# Fitting a nanobody to a mycobacterial DUF4286 protein

A proline, with its rigid nonpolar ring, stood where a loop of the target gave way to a strand. That loop and strand, together with a nearby helix, made up the site examined here. The target was a DUF4286 domain-containing protein from Mycobacteriaceae, and the sequence may represent just one domain of it.

Target sequence: MARGIIYLETRPVSPDRVDEYHKWYNDIHLAEICSVDGIVSARRFAPTDGEGPFIAIYELECDDLDAVVDRLGELGRSGKMSSLELLDMQTPPIPKVYREIGSYQK

Starting nanobody: QVQLVESGGGMVQPGGSLRLSCAASGFFFFLSVMSWVRRAPGKGPEWVSTIGVDNDNTNYADSVKGRFTISRDNAKNTLYLQMNSLKPEDTALYYCAAEESMRNKYHWGQGTQVTVSS

Structure prediction before any mutation:
């Protein structure tokens, strides 16, 4: 069992659609991504003193993290995801996968 | 697994046209920067063209500008290269390449042969 994350930053497509972007992301998009086997949860973050970019972190638990990435690619091709029209594609999202190499729990 | 499969190559006379296709699977095609790279006999790889996530962000090598057009169909996960006014110097094995940010990897296909001769 390997643990990791997918990290990415996104931005709303325009300032007048920010509320719509957050609602879609939180209510629809996170669940669509987490439907992939091996993606167990998701969290989103905003800067404490400003607007975006907004961080999404997906927690991964799988014997093979590359297989999770492959399944995500297949989901993206499937036509089953909601539209990404609310994302700024002028500064496109650049997701990256990381393997856990250390941890601490207080 | 990532797969890139090129097709549409062949033999054509100078001044002719060909359209190359690259079928992609196993990654987020619509978020990937895609390129065509060619390798002439006895030479190293030569960059031909790059397209960003949509059809409005394209760049070309000087040797192909005005003759070649790169495009993509994100619904079909397919990259294209329209090659017009072909010259003997365009003879090469043409590869599709994908820049996958998620795993910080660069992926290559097997190539499709283009031969321009009288």
């Amino acid at each position: 069992m390997a643990r990791g994350i997918i990290y990415l930053e996104t931005r709303p497509v325009s300032p007048d659609r920010v509320d719509e972007y957050h609602k879609w992301y939180n209510d629809i998009h996170l669940a669509e991504i987490c439907s992939v086997d091996g993606i167990v949860s998701a969290r989103r973050f905003a800067p404490t003193d400003g607007e975006g970019p907004f961080i999404a972190i997906y927690e991964l638990e799988c014997d093979d993290l590359d297989a999770v990435v492959d399944r995500l690619g297949e989901l993206g091709r499937s036509g089953k995801m909601s539209s990404l029209e609310l994302l700024d594609m002028q500064t496109p999202p650049i997701p990256k996968v990381y393997r856990e190499i250390g941890s601490y729990q207080k | 697994q990532v797969q890139l499969v090129e097709s549409g190559g062949g033999m054509v006379q100078p001044g002719g046209s060909l359209r190359l296709s690259c079928a992609a699977s196993g990654f987020f095609f619509f978020l990937s920067v895609m390129s065509w790279v060619r390798r002439a006999p006895g030479k190293g790889p030569e960059w031909v063209s790059t397209i960003g996530v949509d059809n409005d962000n394209t760049n070309y090598a000087d040797s192909v500008k005005g003759r070649f057009t790169i495009s993509r169909d994100n619904a079909k996960n397919t990259l294209y290269l329209q090659m017009n006014s072909l010259k003997p110097e365009d003879t090469a094995l043409y590869y599709c390449a994908a820049e996958e940010s998620m795993r910080n990897k660069y992926h290559w296909g097997q190539g499709t042969q283009v031969t321009v001769s009288s």

All structures and outcomes described here were predicted by a model, and none was measured in an experiment. Each candidate carried one mutation and was ranked against the parent, the best design up to that point. Residues are numbered sequentially along each chain, without an antibody numbering scheme. The starting nanobody could not be placed on the target with confidence, so its contacts were unknown.

## 1. M102D

M102D, in the binder's CDR3, was disfavored by the calculation. It replaced a long, flexible, nonpolar side chain with a short acidic one. Neither design had a reliable pose, so contacts could not explain the result, although a carboxylate is generally costly to bury. The starting design remained the parent.

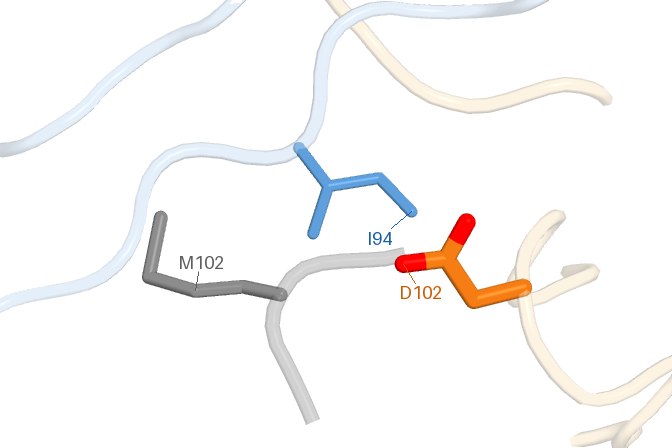
M102D, with the parent laid onto the candidate's pose, showing the old side chain in gray, the new one in orange and target Ile94 in blue. Each close-up shows one of several predicted models, with close polar atoms joined by dashes; only those that persist from model to model count as bonds in the text.

## 2. M102E

At the same position, M102E also gave a predicted loss and was dropped. Glutamate is closer to methionine in length than aspartate is, yet the pose stayed uncertain. Extra reach apparently did not make up for putting a charge in place of a nonpolar group.

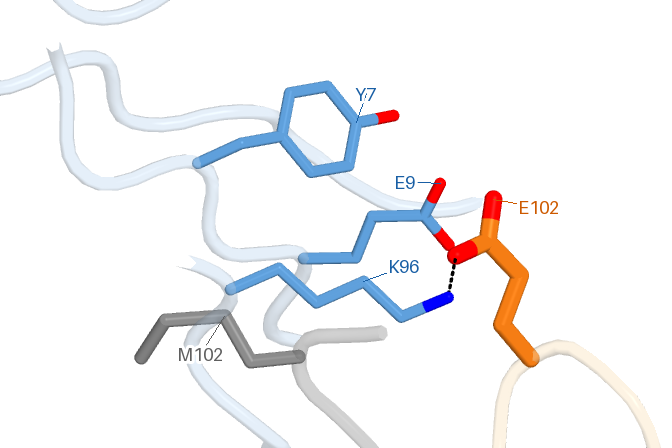
M102E near target Tyr7, Glu9 and Lys96, with the parent laid onto the candidate's pose.

## 3. S101F

S101F was predicted to impair binding, so the binder kept Ser101. This CDR3 mutation removed a small hydrogen-bonding side chain and introduced a bulky aromatic ring. With no dependable pose on either side of the comparison, the two effects could not be separated.

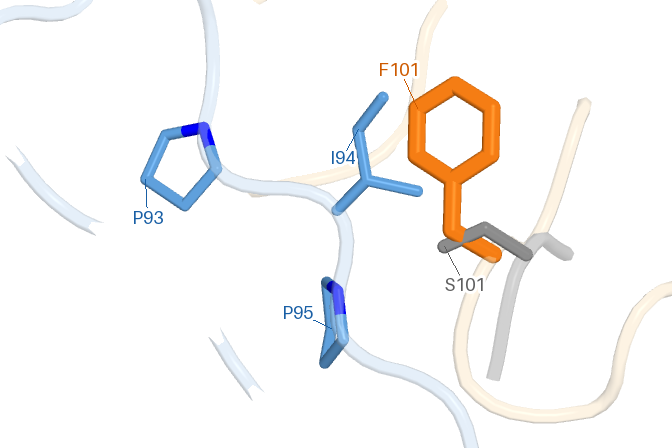
S101F with target Pro93, Ile94 and Pro95.

## 4. F28A

In CDR1, F28A was predicted to be deleterious and was not retained. Cutting phenylalanine back to a methyl group removed most of its nonpolar surface. That surface may have been useful, but the modelled complex was too uncertain to show where.

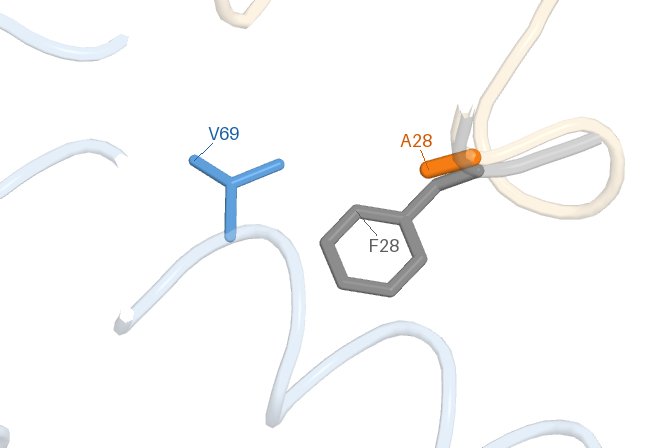
F28A near target Val69, with the parent superimposed on the candidate's pose.

## 5. M102F

The calculation disfavored M102F, and the parent stood. Unlike the acidic replacements, phenylalanine kept this CDR3 position hydrophobic, though with a rigid, wide ring. The pose remained unresolved, but the result suggested that hydrophobicity alone was not enough.

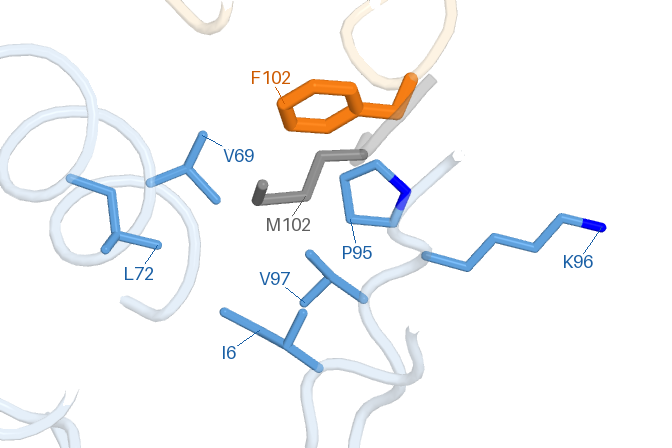
M102F among target Ile6, Val69, Leu72, Pro95, Lys96 and Val97.

## 6. F28N

F28N brought a predicted loss and was set aside. A small polar amide took the place of the CDR1 ring, again without a trustworthy pose. Taken with the alanine result, this pointed to a preference for a large nonpolar residue at binder position 28.

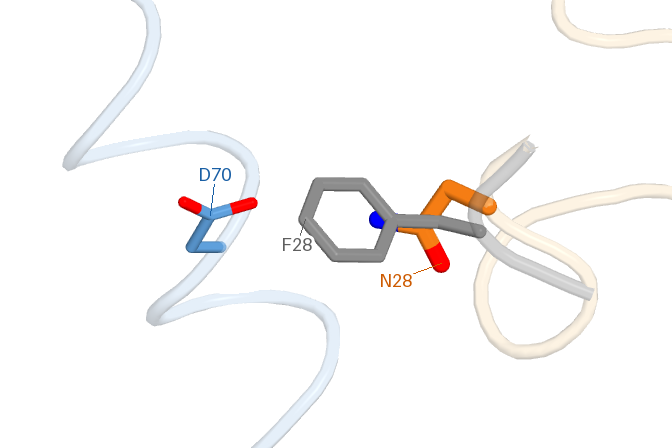
F28N near target Asp70, with the parent laid onto the candidate's pose.

## 7. R103H

R103H, in CDR3, was predicted to impair binding, and arginine stayed. Histidine is shorter than arginine and mostly uncharged at neutral pH. Either reach or charge could have mattered, but no contacts could be assigned to decide between them.

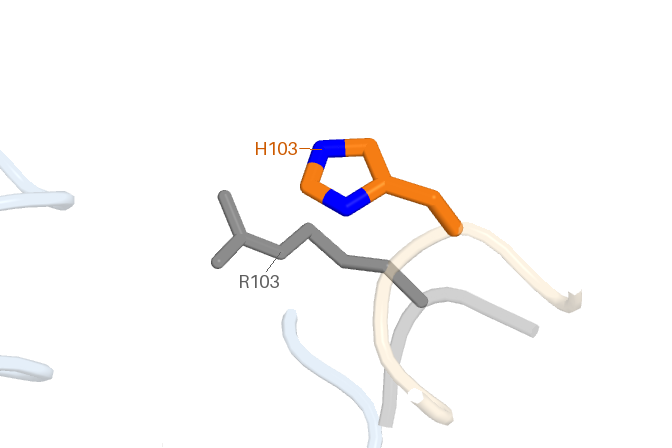
R103H, with the parent laid onto the candidate's pose and no target residue close enough to draw.

## 8. G26Y

G26Y, at the start of CDR1, was disfavored by the calculation and went no further. Glycine permits backbone angles that are difficult for other residues, so tyrosine may have strained or crowded the loop. The binder's placement was too uncertain to test that idea.

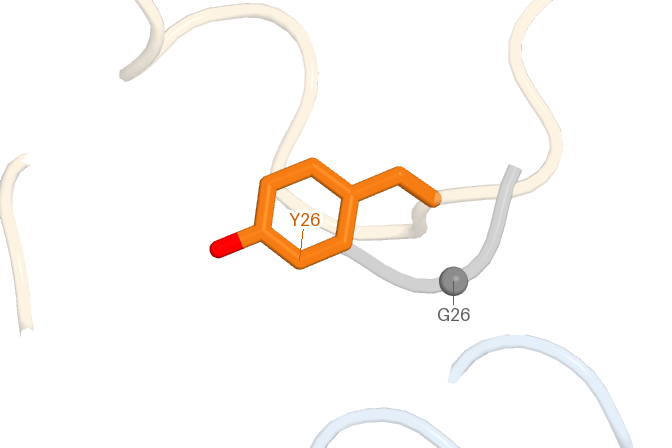
G26Y, with the parent superimposed on the candidate's pose and no target residue within drawing range.

## 9. F27K

A predicted loss followed F27K, leaving the starting design as the parent. The mutation exchanged an aromatic CDR1 residue for a flexible, positively charged one. Neither version had a reliable pose, so the cause remained open.

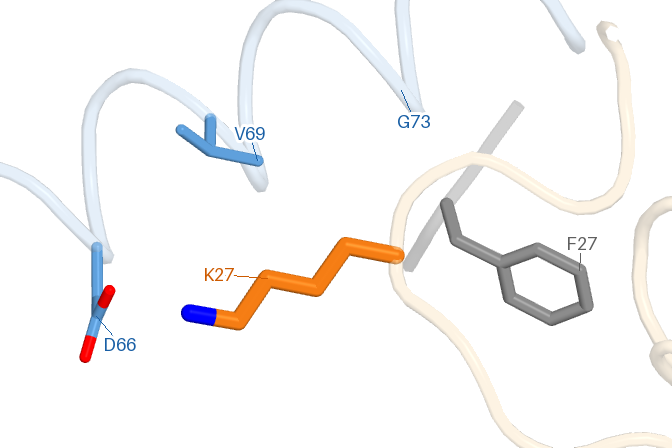
F27K with target Asp66, Val69 and Gly73.

## 10. E100D

E100D was predicted to improve binding, and this candidate became the parent. The CDR3 side chain kept its negative charge and lost a methylene group. The complex could now be modelled with confidence, yet binder Asp100 made no consistent contact with the target.

The benefit was therefore probably indirect. The shorter acid may have suited a CDR3 conformation that presented the next residues to the target.

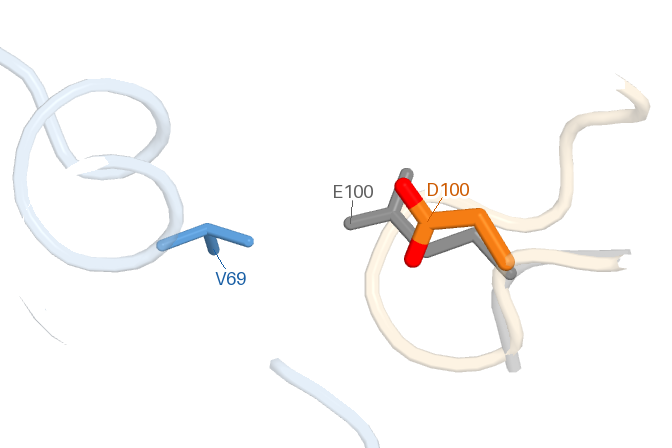
E100D with target Val69.

## 11. R103M

R103M caused a large predicted loss and was discarded. In the parent, binder Arg103 formed salt bridges with Asp66 and Asp70 on the target helix and rested against target Val69. With methionine there, the binder no longer had a reliable pose.

Methionine offers a long nonpolar chain but cannot pair with carboxylates. Since histidine had also been disfavored, the likely requirement was a positive charge on a side chain long enough to reach the acidic patch.

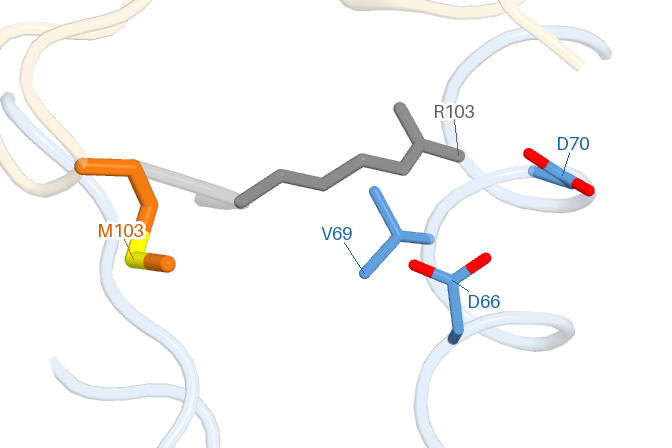
R103M near target Asp66, Val69 and Asp70, with the candidate laid onto the parent's pose.

## 12. D54T

In CDR2, D54T was favored by the calculation and was carried forward alongside E100D. Binder Asp54 had only grazed Met89 in the target loop, and Thr54 did the same, so the contacts did not explain the gain. One possibility was that a neutral side chain bearing a methyl group sat more comfortably beside methionine than a strongly hydrated carboxylate did.

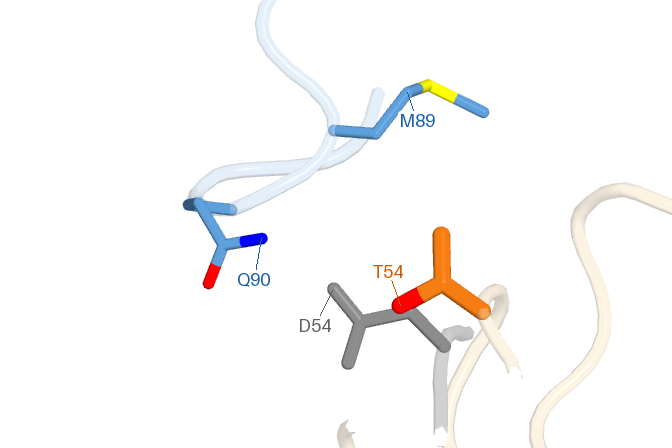
D54T with target Met89 and Gln90.

## 13. M102L

M102L was predicted to be strongly deleterious, and the parent was kept. Binder Met102 had nestled against target Ile6, Val69, Pro95 and Val97, while its backbone hydrogen-bonded to the backbone of Pro95. The leucine candidate could not be placed with confidence.

Leucine is often a conservative replacement for methionine, but it is branched and has less reach. A hydrophobic patch best fitted by a slender, flexible chain would account for this result, and for the earlier ones with phenylalanine, aspartate and glutamate.

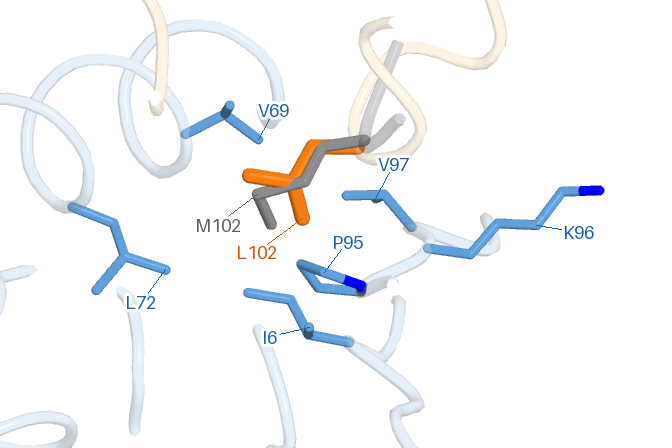
M102L among target Ile6, Val69, Leu72, Pro95, Lys96 and Val97.

## 14. G26N

The calculation disfavored G26N, so glycine remained. Binder Gly26 had brushed Val69 and Asp70 on the target helix, whereas Asn26 made similarly faint contact with Asp70, Gly73 and Glu74. This shift did little to explain the loss. As tyrosine had also been disfavored, CDR1 may have depended on glycine's small size or backbone freedom.

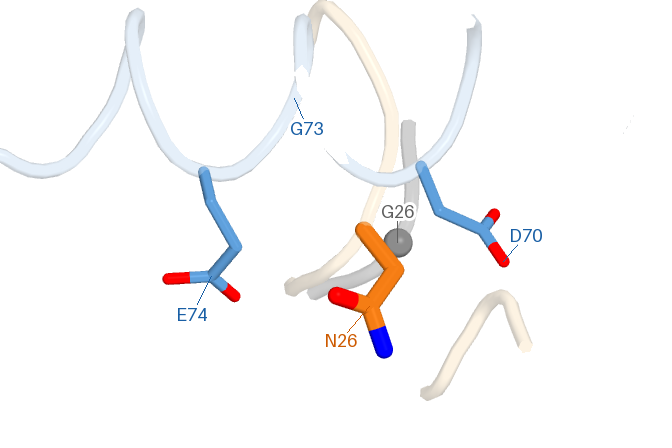
G26N with target Asp70, Gly73 and Glu74.

## 15. S101K

S101K was predicted to impair binding severely and was not adopted. The hydroxyl of binder Ser101 had formed a hydrogen bond to the backbone of target Pro95, and with lysine the pose became uncertain. Lysine can also donate hydrogen bonds, but its amino group lies much farther from the main chain. It probably could not serve the same acceptor while CDR3 stayed close to the target.

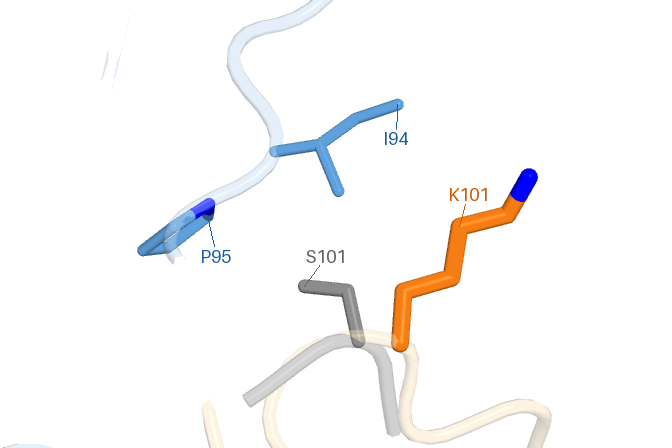
S101K with target Ile94 and Pro95.

## 16. S101H

S101H gave a predicted loss, though a smaller one than lysine had, and the parent was unchanged. Binder His101 lay against target Ile94 but gave up the hydrogen bond to the Pro95 backbone. The new packing seemingly did not repay that cost. Phenylalanine, lysine and histidine were all larger than serine and all disfavored, consistent with a need for a compact hydrogen-bond donor.

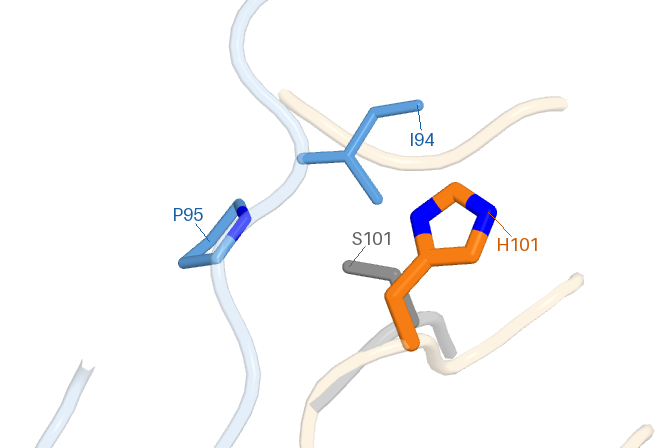
S101H with target Ile94 and Pro95.

## 17. F27H

F27H was strongly disfavored by the calculation, and phenylalanine was retained. Binder Phe27 had made only glancing contact with target Gly73, and His27 skimmed Gly73 and Arg77. Such marginal contacts did not account for so large an effect.

In nanobodies, an aromatic residue here often tucks into the domain and supports CDR1. A structural role of that kind could explain why both lysine and the more polar ring of histidine fared poorly.

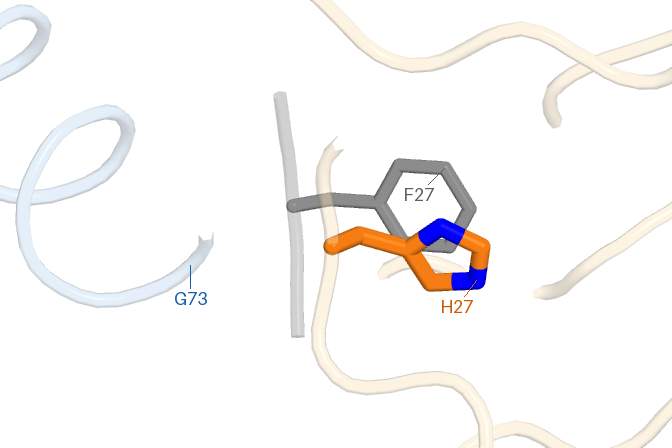
F27H with target Gly73.

## 18. F30P

F30P, in CDR1, produced a large predicted gain, and the candidate became the parent. Binder Phe30 had packed against target Gly76, Met81 and Leu84, whereas Pro30 only just reached Leu84. Other residues gained contacts, however: binder Phe28 now pressed against target Gly76 and Leu84, and binder Thr54 settled onto target Met89.

Proline restricts the backbone, and it may have shaped CDR1 while clearing room for Phe28 on the surface that Phe30 had occupied. A position could thus lose contacts of its own while the predicted interface as a whole improved.

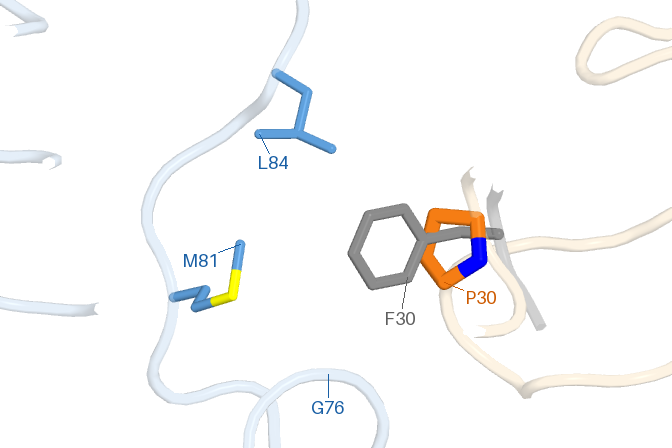
F30P with target Gly76, Met81 and Leu84.

## The top-ranked design

The best design of the series combined E100D, D54T and F30P. The calculation favored it by a wide margin over the start, and its interface was predicted with confidence.

Final sequence: QVQLVESGGGMVQPGGSLRLSCAASGFFFPLSVMSWVRRAPGKGPEWVSTIGVTNDNTNYADSVKGRFTISRDNAKNTLYLQMNSLKPEDTALYYCAAEDSMRNKYHWGQGTQVTVSS

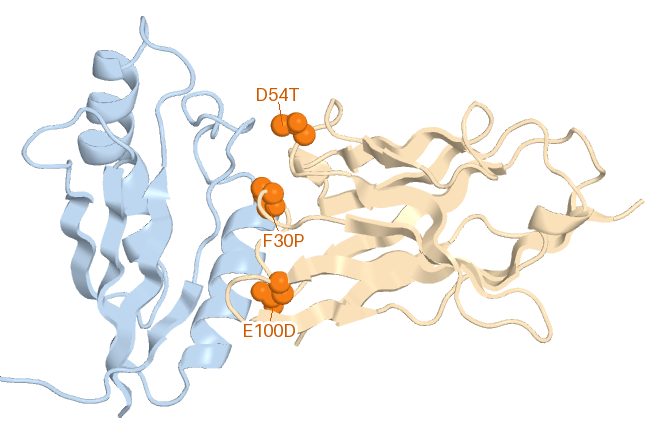
The whole final complex, with the target in pale blue, the binder in pale orange and the side chains changed by F30P, D54T and E100D as orange spheres.

## What the target asked of a binder

In CDR3, the predictions favored a small hydrogen-bond donor, a flexible hydrophobic chain and a long cation in succession. Binder Ser101 bonded to the backbone of target Pro95. Binder Met102 made a main-chain hydrogen bond to that same proline and packed against it and target Val69, Leu72 and Val97. Binder Arg103 lay along target Asp66 and Val69 and formed salt bridges with Asp66 and Asp70.

In CDR1 and CDR2, the favored surface was largely nonpolar. The ring of binder Phe28 covered target Gly76, Met81 and Leu84, and binder Leu31 met target Met89, Pro93 and Pro95. Binder Val53 and Thr54 also leaned on target Met89, with Val53 reaching Pro92. Elsewhere, binder Asp56 hydrogen-bonded to target Gln90, the backbone of framework Gln1 bonded to target Asp70, and framework Ser25 and Asn77 rested on target Arg77. Of these binder positions, only 28 and 54 were varied, so the preferences of the others remained untested.

At binder positions with little direct contact, the predictions favored Gly26, Phe27, Pro30 and Asp100, perhaps for their effects on loop shape. They argued against bulky residues at 101, acids, leucine or phenylalanine at 102, loss of the positive charge at 103, and smaller or polar replacements for the phenylalanines at 27 and 28.